The target is a putative Se/S carrier protein-like domain-containing protein from Clostridia, and the sequence used may be a single domain of it. The binder is a nanobody (VHH).

Target sequence: MAEIYDYYVLFPNHQEGLRLHRKLKEAQVKCSISPTPREASSFCGISLLVSEENVAQVEKILAGSNIKTGGIVRIQRKTAVWNKTC

Starting nanobody: EVQLVESGGGVVQPGGSLRLSCAASGFTGEVLYMYWYRQAAGIERELIARISRGGNTKYVDSVKGRFTISRDNSENTMYLQMNSLRAEDTGLYYCAAIILDPDTNYLRLYWGQGTLVTVSS

In silico complex, binder last:
Amino acid sequence: MAEIYDYYVLFPNHQEGLRLHRKLKEAQVKCSISPTPREASSFCGISLLVSEENVAQVEKILAGSNIKTGGIVRIQRKTAVWNKTC
Amino acid sequence: EVQLVESGGGVVQPGGSLRLSCAASGFTGEVLYMYWYRQAAGIERELIARISRGGNTKYVDSVKGRFTISRDNSENTMYLQMNSLRAEDTGLYYCAAIILDPDTNYLRLYWGQGTLVTVSS
């Protein structure tokens, strides 16, 4: 049985999150704005949820930009405890 | 330090074959995905094939039926068998990998240095 994971791009603030969200939409890369999981509570309360298959494209887009992130983290799918204080 | 090392590039005639290899080393985590990209002169790198840890593959249309990607998880090595090569396949072929850090669950994309493939008569 395969385990199910979600992939989050983490951000120091919401402005960086919005910048990447715009670039991913322009590149037609599926993503969703999501509450940041509890496991990554040291970052801004919003993150981008991306599919596993698109992680490489997201990293490629980030490498061509000056958008700051807290990295991309794999988190086992469960009810997320989110932080909205950014 | 994580290293991806490509090999197997060279010069072949149209209709010929080449087999590229990419060996990944210098990490303790899991290699989730491996990729082949190619870059023709004056063009951005394009993804041409992908393989998951479980062996699921995906190809761009221009190489379907001609190229086959495979991997050996025990050696963290990926291969690209390229058949029926055409002049338009000429370019620098890069391997890339998404590697999981087992301590933090962070992912990173790593790149090799590339291996040159030239298809010319």

The target site combines helix residues E52, E53, V55, A56, E59 and K60 with strand residues Y7, I72, V73 and R74. Numbering runs sequentially along each chain and follows no antibody scheme. All structures and binding effects here come from computation, not from measurement. Each variant is made from the best design so far, called the parent.

The first variant is E30Y/I98L/Y106D/L109W. In the binder's CDR3, I98 rests on target V55 and A56, Y106 on target L10, G71 and V73, and L109 on target A56 and E59; E30 in CDR1 grazes target R74. The predicted grip on the target loosens. No reliable pose emerges, and no single swap can be blamed.

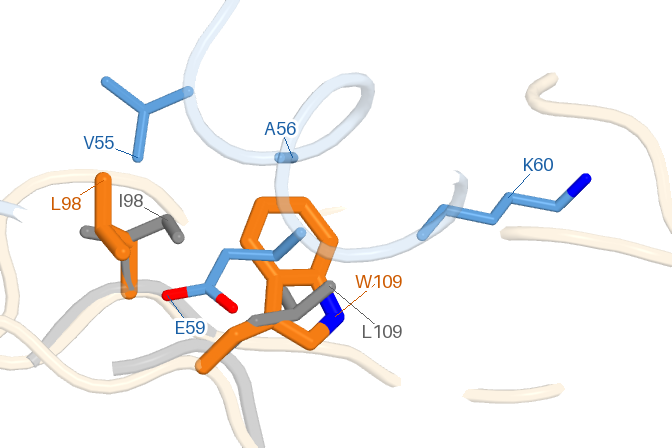
L109W and I98L are overlaid on the parent's pose near target V55, A56, E59 and K60, with old side chains gray, new ones orange and target residues blue. Here and below, any dashes link polar atoms that lie close in one sampled model; the text goes by what most predictions agree on, which may be fewer bonds.

Y33D/I98V/L107G/L109N again changes binder I98 and L109. It also replaces Y33 in CDR1, which hydrogen-bonds to target E52, and L107 in CDR3, which lies against target Y7, I72 and R74. Relative to the parent, it is predicted to bind worse. Its placement is uncertain, but each swap removes nonpolar surface, which may contribute.

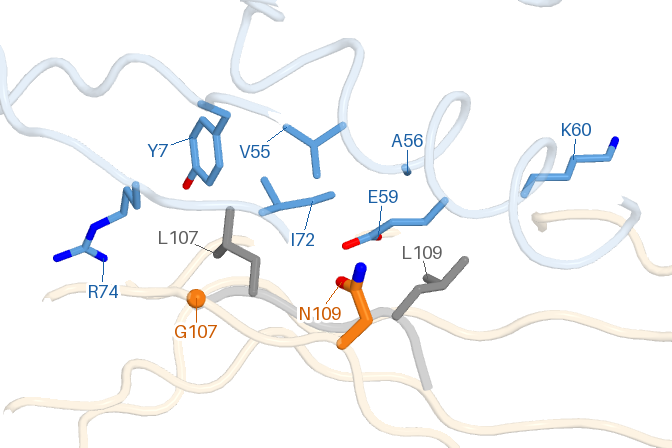
L107G and L109N are shown with target Y7, A56, E59, I72 and R74.

R53D/I98L/Y106R/L109F alters the same CDR3 contacts as the first variant, along with binder R53 in CDR2, which has no stable partner. Predicted binding is down. Without a dependable pose, the structure offers no explanation.

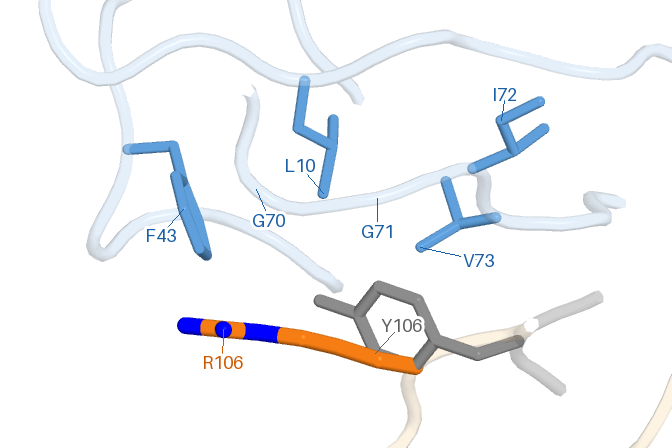
Y106R is shown with target L10, F43, G71 and V73.

D103R reverses the charge of a CDR3 residue that makes no lasting contact with the target. The modelled grip tightens, and this variant becomes the parent. The arginine finds no steady partner either, so contacts do not explain the gain; longer-range attraction to the site's glutamates is one possibility.

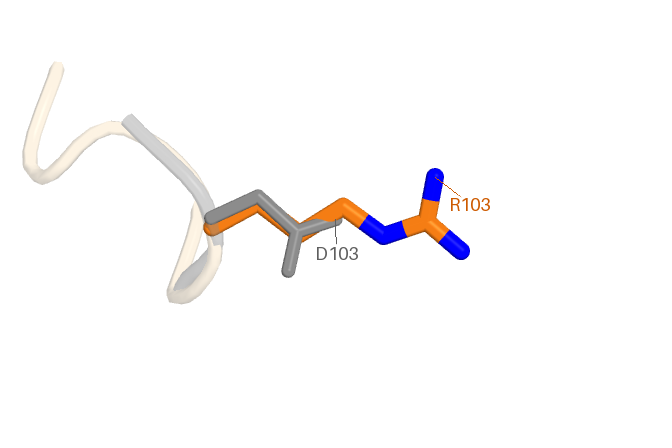
D103R is shown with no target residue close enough to draw.

L100D replaces a CDR3 leucine that leans on target R74. Relative to the parent, it is expected to bind far worse, and it cannot be placed with confidence. Although aspartate could in principle pair with arginine, nonpolar contact with the arginine's long side chain may matter more here.

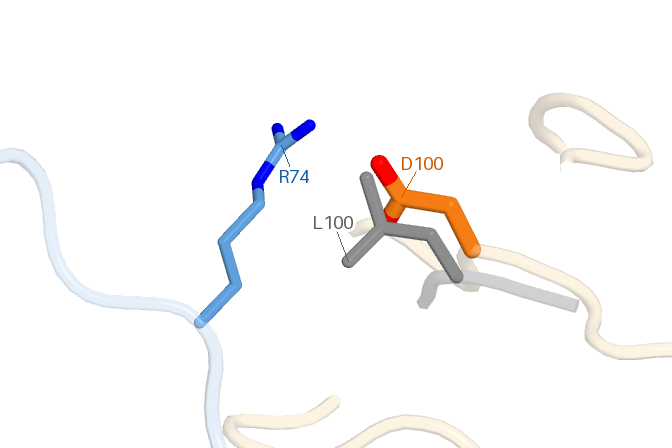
L100D is overlaid on the parent's pose beside target R74.

L107F enlarges a binder residue that, in this parent, touches target Y7 and shares a backbone hydrogen bond with target I72. The prediction is that binding falls sharply. No clear pose results. A rigid ring may fit poorly where the two backbones must come close enough to pair.

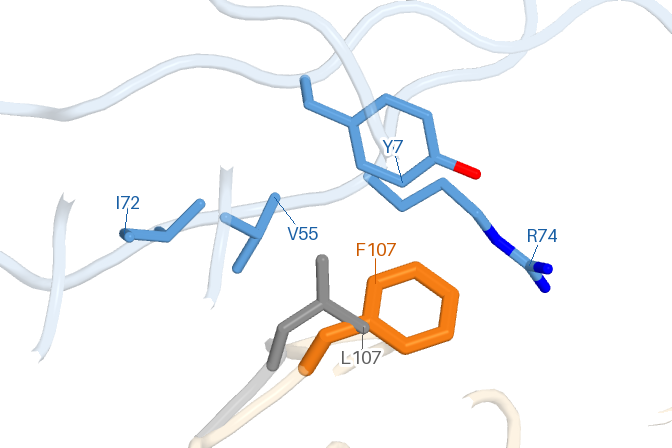
L107F is overlaid on the parent's pose among target Y7, V55, I72 and R74.

L109F makes the same swap at the binder leucine lying on target A56 and E59. The computed grip loosens greatly, and the binding geometry is unresolved. Both side chains are hydrophobic, so size or shape is the likelier problem against this helix.

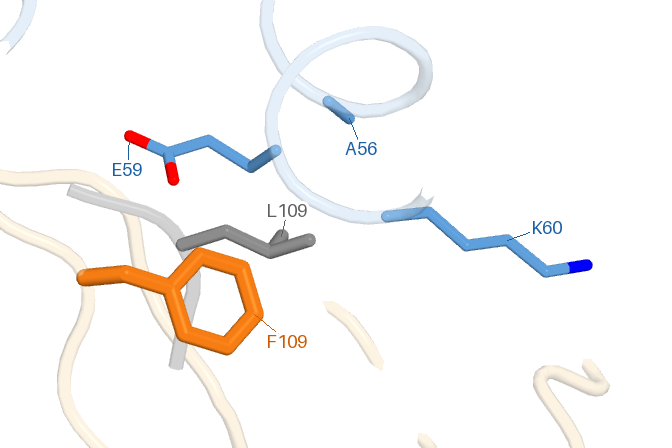
L109F is shown with target A56, E59 and K60.

Y33H/L100D/Y106S/L107M changes the binder's contacts with target E52, R74, the patch around V73, and Y7, respectively. It is predicted to bind far worse than the parent, and has no trustworthy pose. L100D is already costly alone, so little can be inferred about the other swaps.

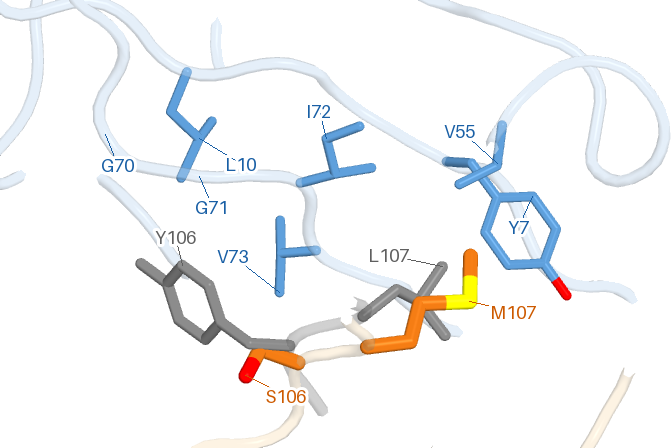
L107M and Y106S are overlaid on the parent's pose near target Y7, L10, I72 and V73.

L32S puts a small polar side chain in place of a CDR1 leucine that only brushes target E52. Predicted binding is up by a large margin, and the swap joins D103R in the parent. Binder S32 now hydrogen-bonds to target E52, while binder Y33 gives up its own bond to that residue. Binder L107 gains contact with target V73 and framework W111 with target K60, and binder Y106 leaves target L10. A hydroxyl probably suits the neighboring carboxylate better than leucine, whose side chain cannot donate a hydrogen bond.

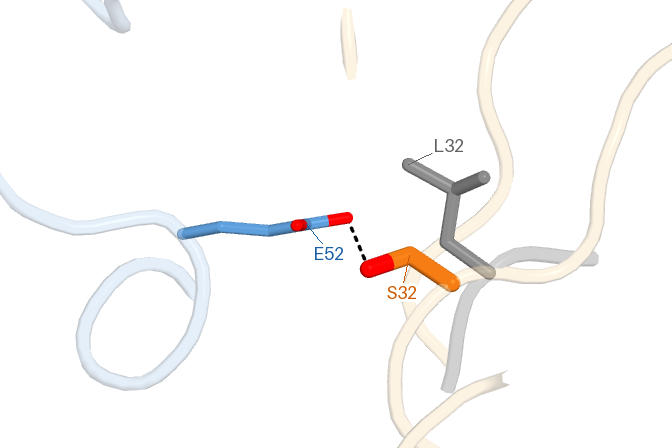
L32S is shown with target E52.

The next variant is E30D/Y33N/I98L/N105K. In the parent, binder E30 forms a salt bridge with target R74, which binder N105 also holds through packing and hydrogen bonds. Binder Y33 covers target E52 and E53, and binder I98 covers target V55 and A56. The predicted grip loosens markedly, with no settled pose. Shortening the acid and placing a lysine beside target R74 could both hurt, but neither is tested alone.

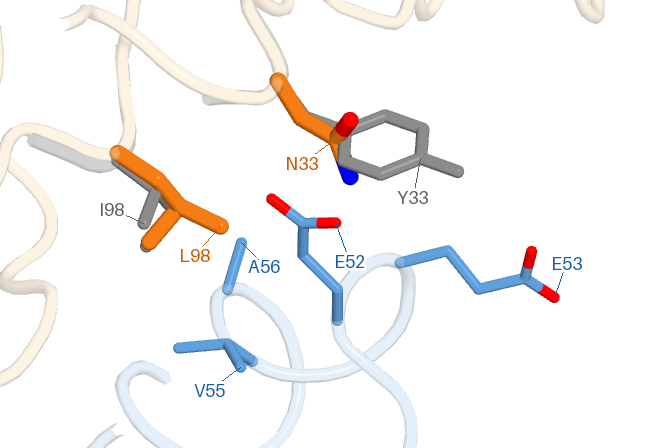
I98L and Y33N are overlaid on the parent's pose near target E52, E53, V55 and A56.

Y33G/I98Y/R108S/L109E replaces three binder residues lying along the target helix, plus binder R108, which just reaches target E59. Relative to the parent, it is expected to bind far worse. Its position on the target is unclear. Possible causes include the lost ring, crowding at target V55 and A56, and a new negative charge beside target E59.

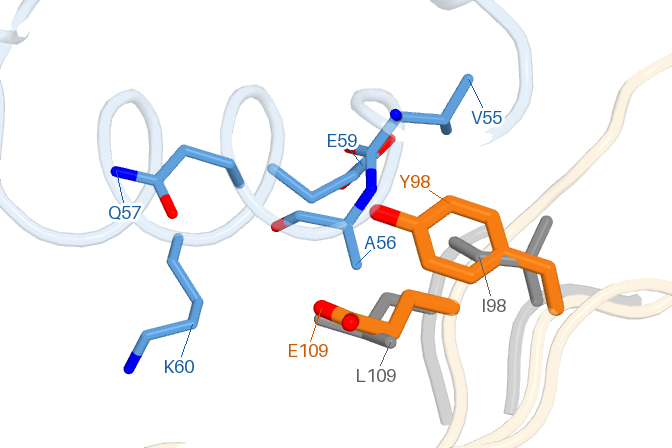
I98Y and L109E are overlaid on the parent's pose near target V55, A56, E59 and K60.

Y35R/R50K/N105S/R108K changes Y35 in CDR1, which sits on target A56, and R50 in CDR2, which forms a salt bridge with target E53. It also alters the binder's N105 contact with target R74 and its marginal R108 contact with target E59. Computed binding is down steeply, and no firm pose is found. A charge facing the methyl group of target A56 may be unfavorable, though the swaps cannot be separated.

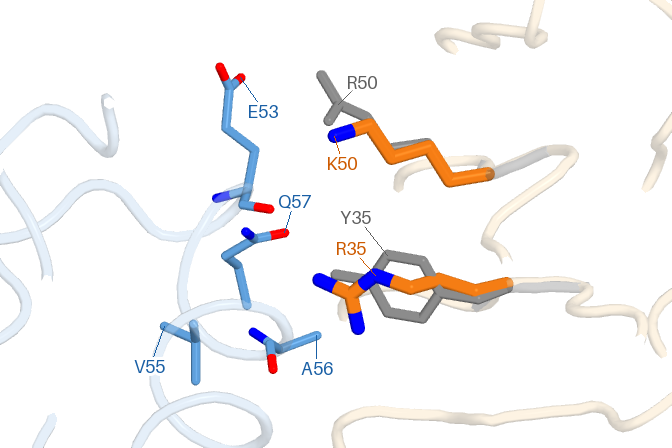
Y35R and R50K are overlaid on the parent's pose near target E53, V55, A56 and Q57.

Y35V changes only the binder tyrosine on target A56. The modelled grip loosens greatly, and the variant cannot be reliably positioned. Valine is nonpolar but probably too short to cover the alanine as the ring does.

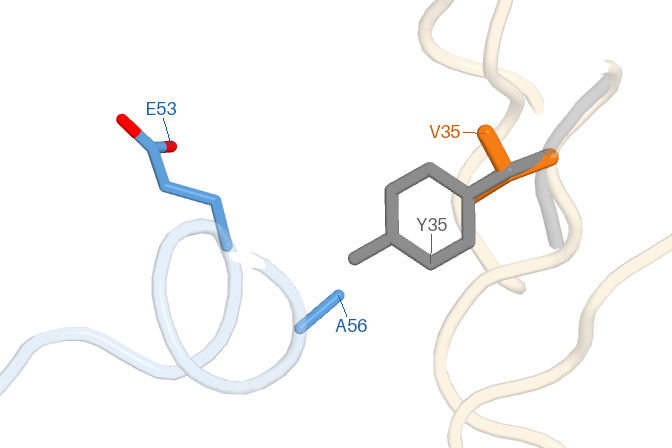
Y35V is overlaid on the parent's pose beside target E53 and A56.

Y35G/R53F/Y106F/L107Y removes the same ring and replaces binder R53, which in this parent forms a salt bridge with target E52. It also changes binder Y106, on target G71 and V73, and binder L107, on target Y7, I72, V73 and R74. It is predicted to bind far worse than the parent. No convincing pose emerges, but the result agrees with the single swaps that shrink binder position 35 or put a ring at 107.

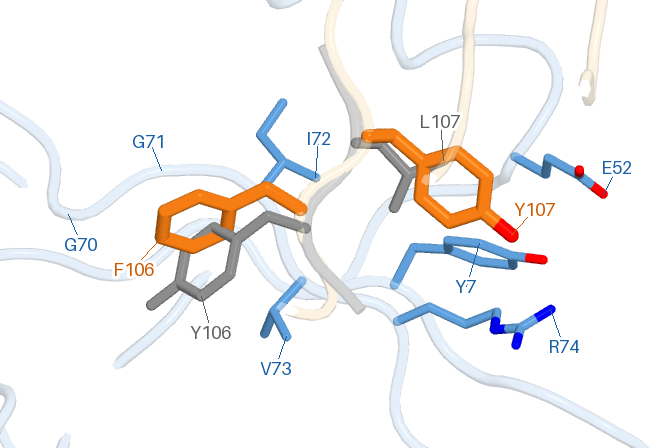
L107Y and Y106F are overlaid on the parent's pose near target Y7, G71, I72, V73 and R74.

Y33S keeps a hydroxyl but removes the binder ring lying across target E52 and E53. Predicted binding is down sharply. The serine only skims target E52. Binder L107 loses target V73 and R74, and binder W111 loses target K60, although binder Y106 regains target L10. These distant changes suggest that the ring helps seat the whole nanobody.

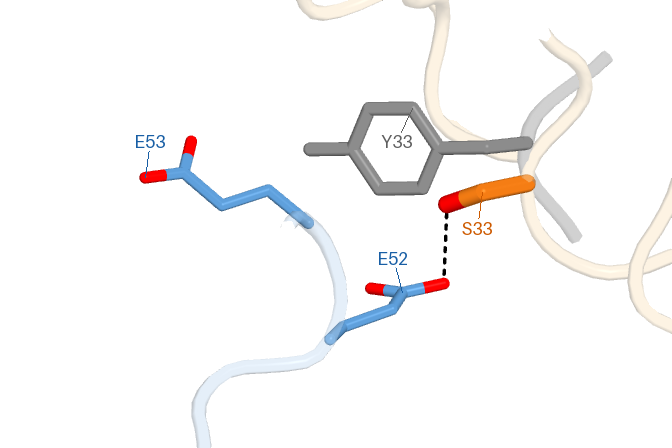
Y33S is shown with target E52 and E53.

R50N/I98V/N105Q/Y106T changes, in order, the binder's salt bridge to target E53, its packing against target V55 and A56, its hydrogen bonding to target R74 and its contact with target G71 and V73. The predicted grip tightens, and all four swaps are kept. Binder N50 hydrogen-bonds to target E53, which also gains a salt bridge from binder K58 and a hydrogen bond to its backbone from binder Y35. Binder V98 retains the helix packing, and Q105 the hydrogen bonds to target R74. Binder T106 makes only glancing contact with target I72 and V73, and binder L107 stops packing against target I72, V73 and R74. The richer polar network around target E53 may outweigh the lost strand packing, but no single swap can be credited.

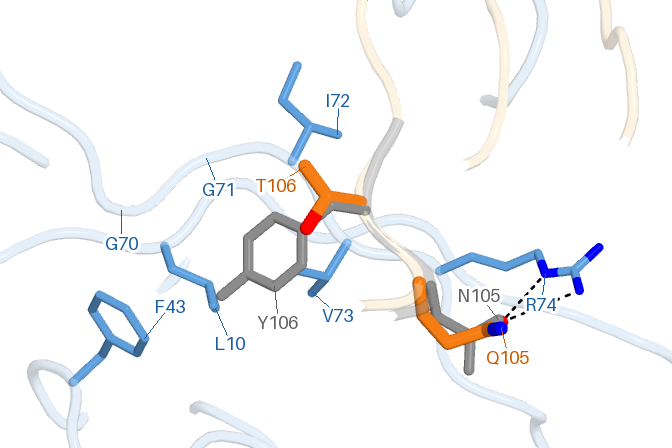
N105Q and Y106T are shown with target G71, I72, V73 and R74.

The best design overall is L32S/R50N/I98V/D103R/N105Q/Y106T. It is predicted to bind far better than the starting nanobody, and its interface is modelled with confidence.

Final sequence: EVQLVESGGGVVQPGGSLRLSCAASGFTGEVSYMYWYRQAAGIERELIANISRGGNTKYVDSVKGRFTISRDNSENTMYLQMNSLRAEDTGLYYCAAVILDPRTQTLRLYWGQGTLVTVSS

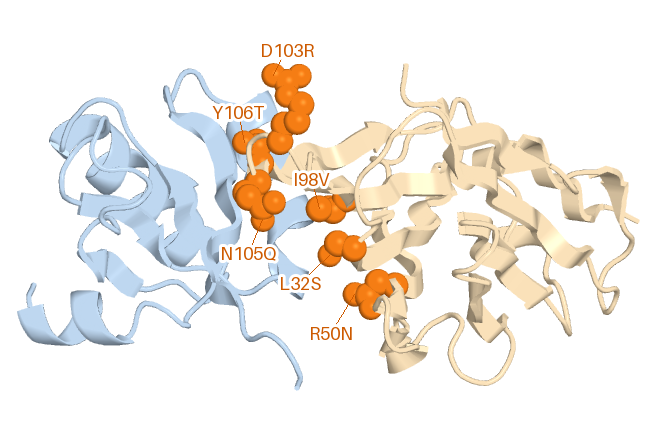
The whole final complex is shown with the target pale blue, the binder pale orange and side chains that differ from the start as orange spheres.

Against this target, the predictions favor hydrogen-bond donors and positive charge around the acidic pair E52 and E53. Binder S32 is the best-supported choice, while N50 and K58 engage target E53 without having been tested alone. Along the helix, the predictions favor tyrosines at binder positions 33 and 35, a compact branched residue such as valine or isoleucine at 98, and leucine at 109. Framework Y37 and W111 lie against target K60.

On the strand side, the favored binder pairs its backbone at 105 and 107 with target R74 and I72, keeps leucines at 100 and 107, and offers E30 as a salt-bridge partner for target R74. Binder position 106 can do without a ring, at least alongside the accompanying swaps, and arginine is preferred to aspartate at 103 despite making no steady contact. The changes to avoid, each predicted to be very costly alone, are small side chains at binder positions 33 or 35, aspartate at 100, and phenylalanine at 107 or 109.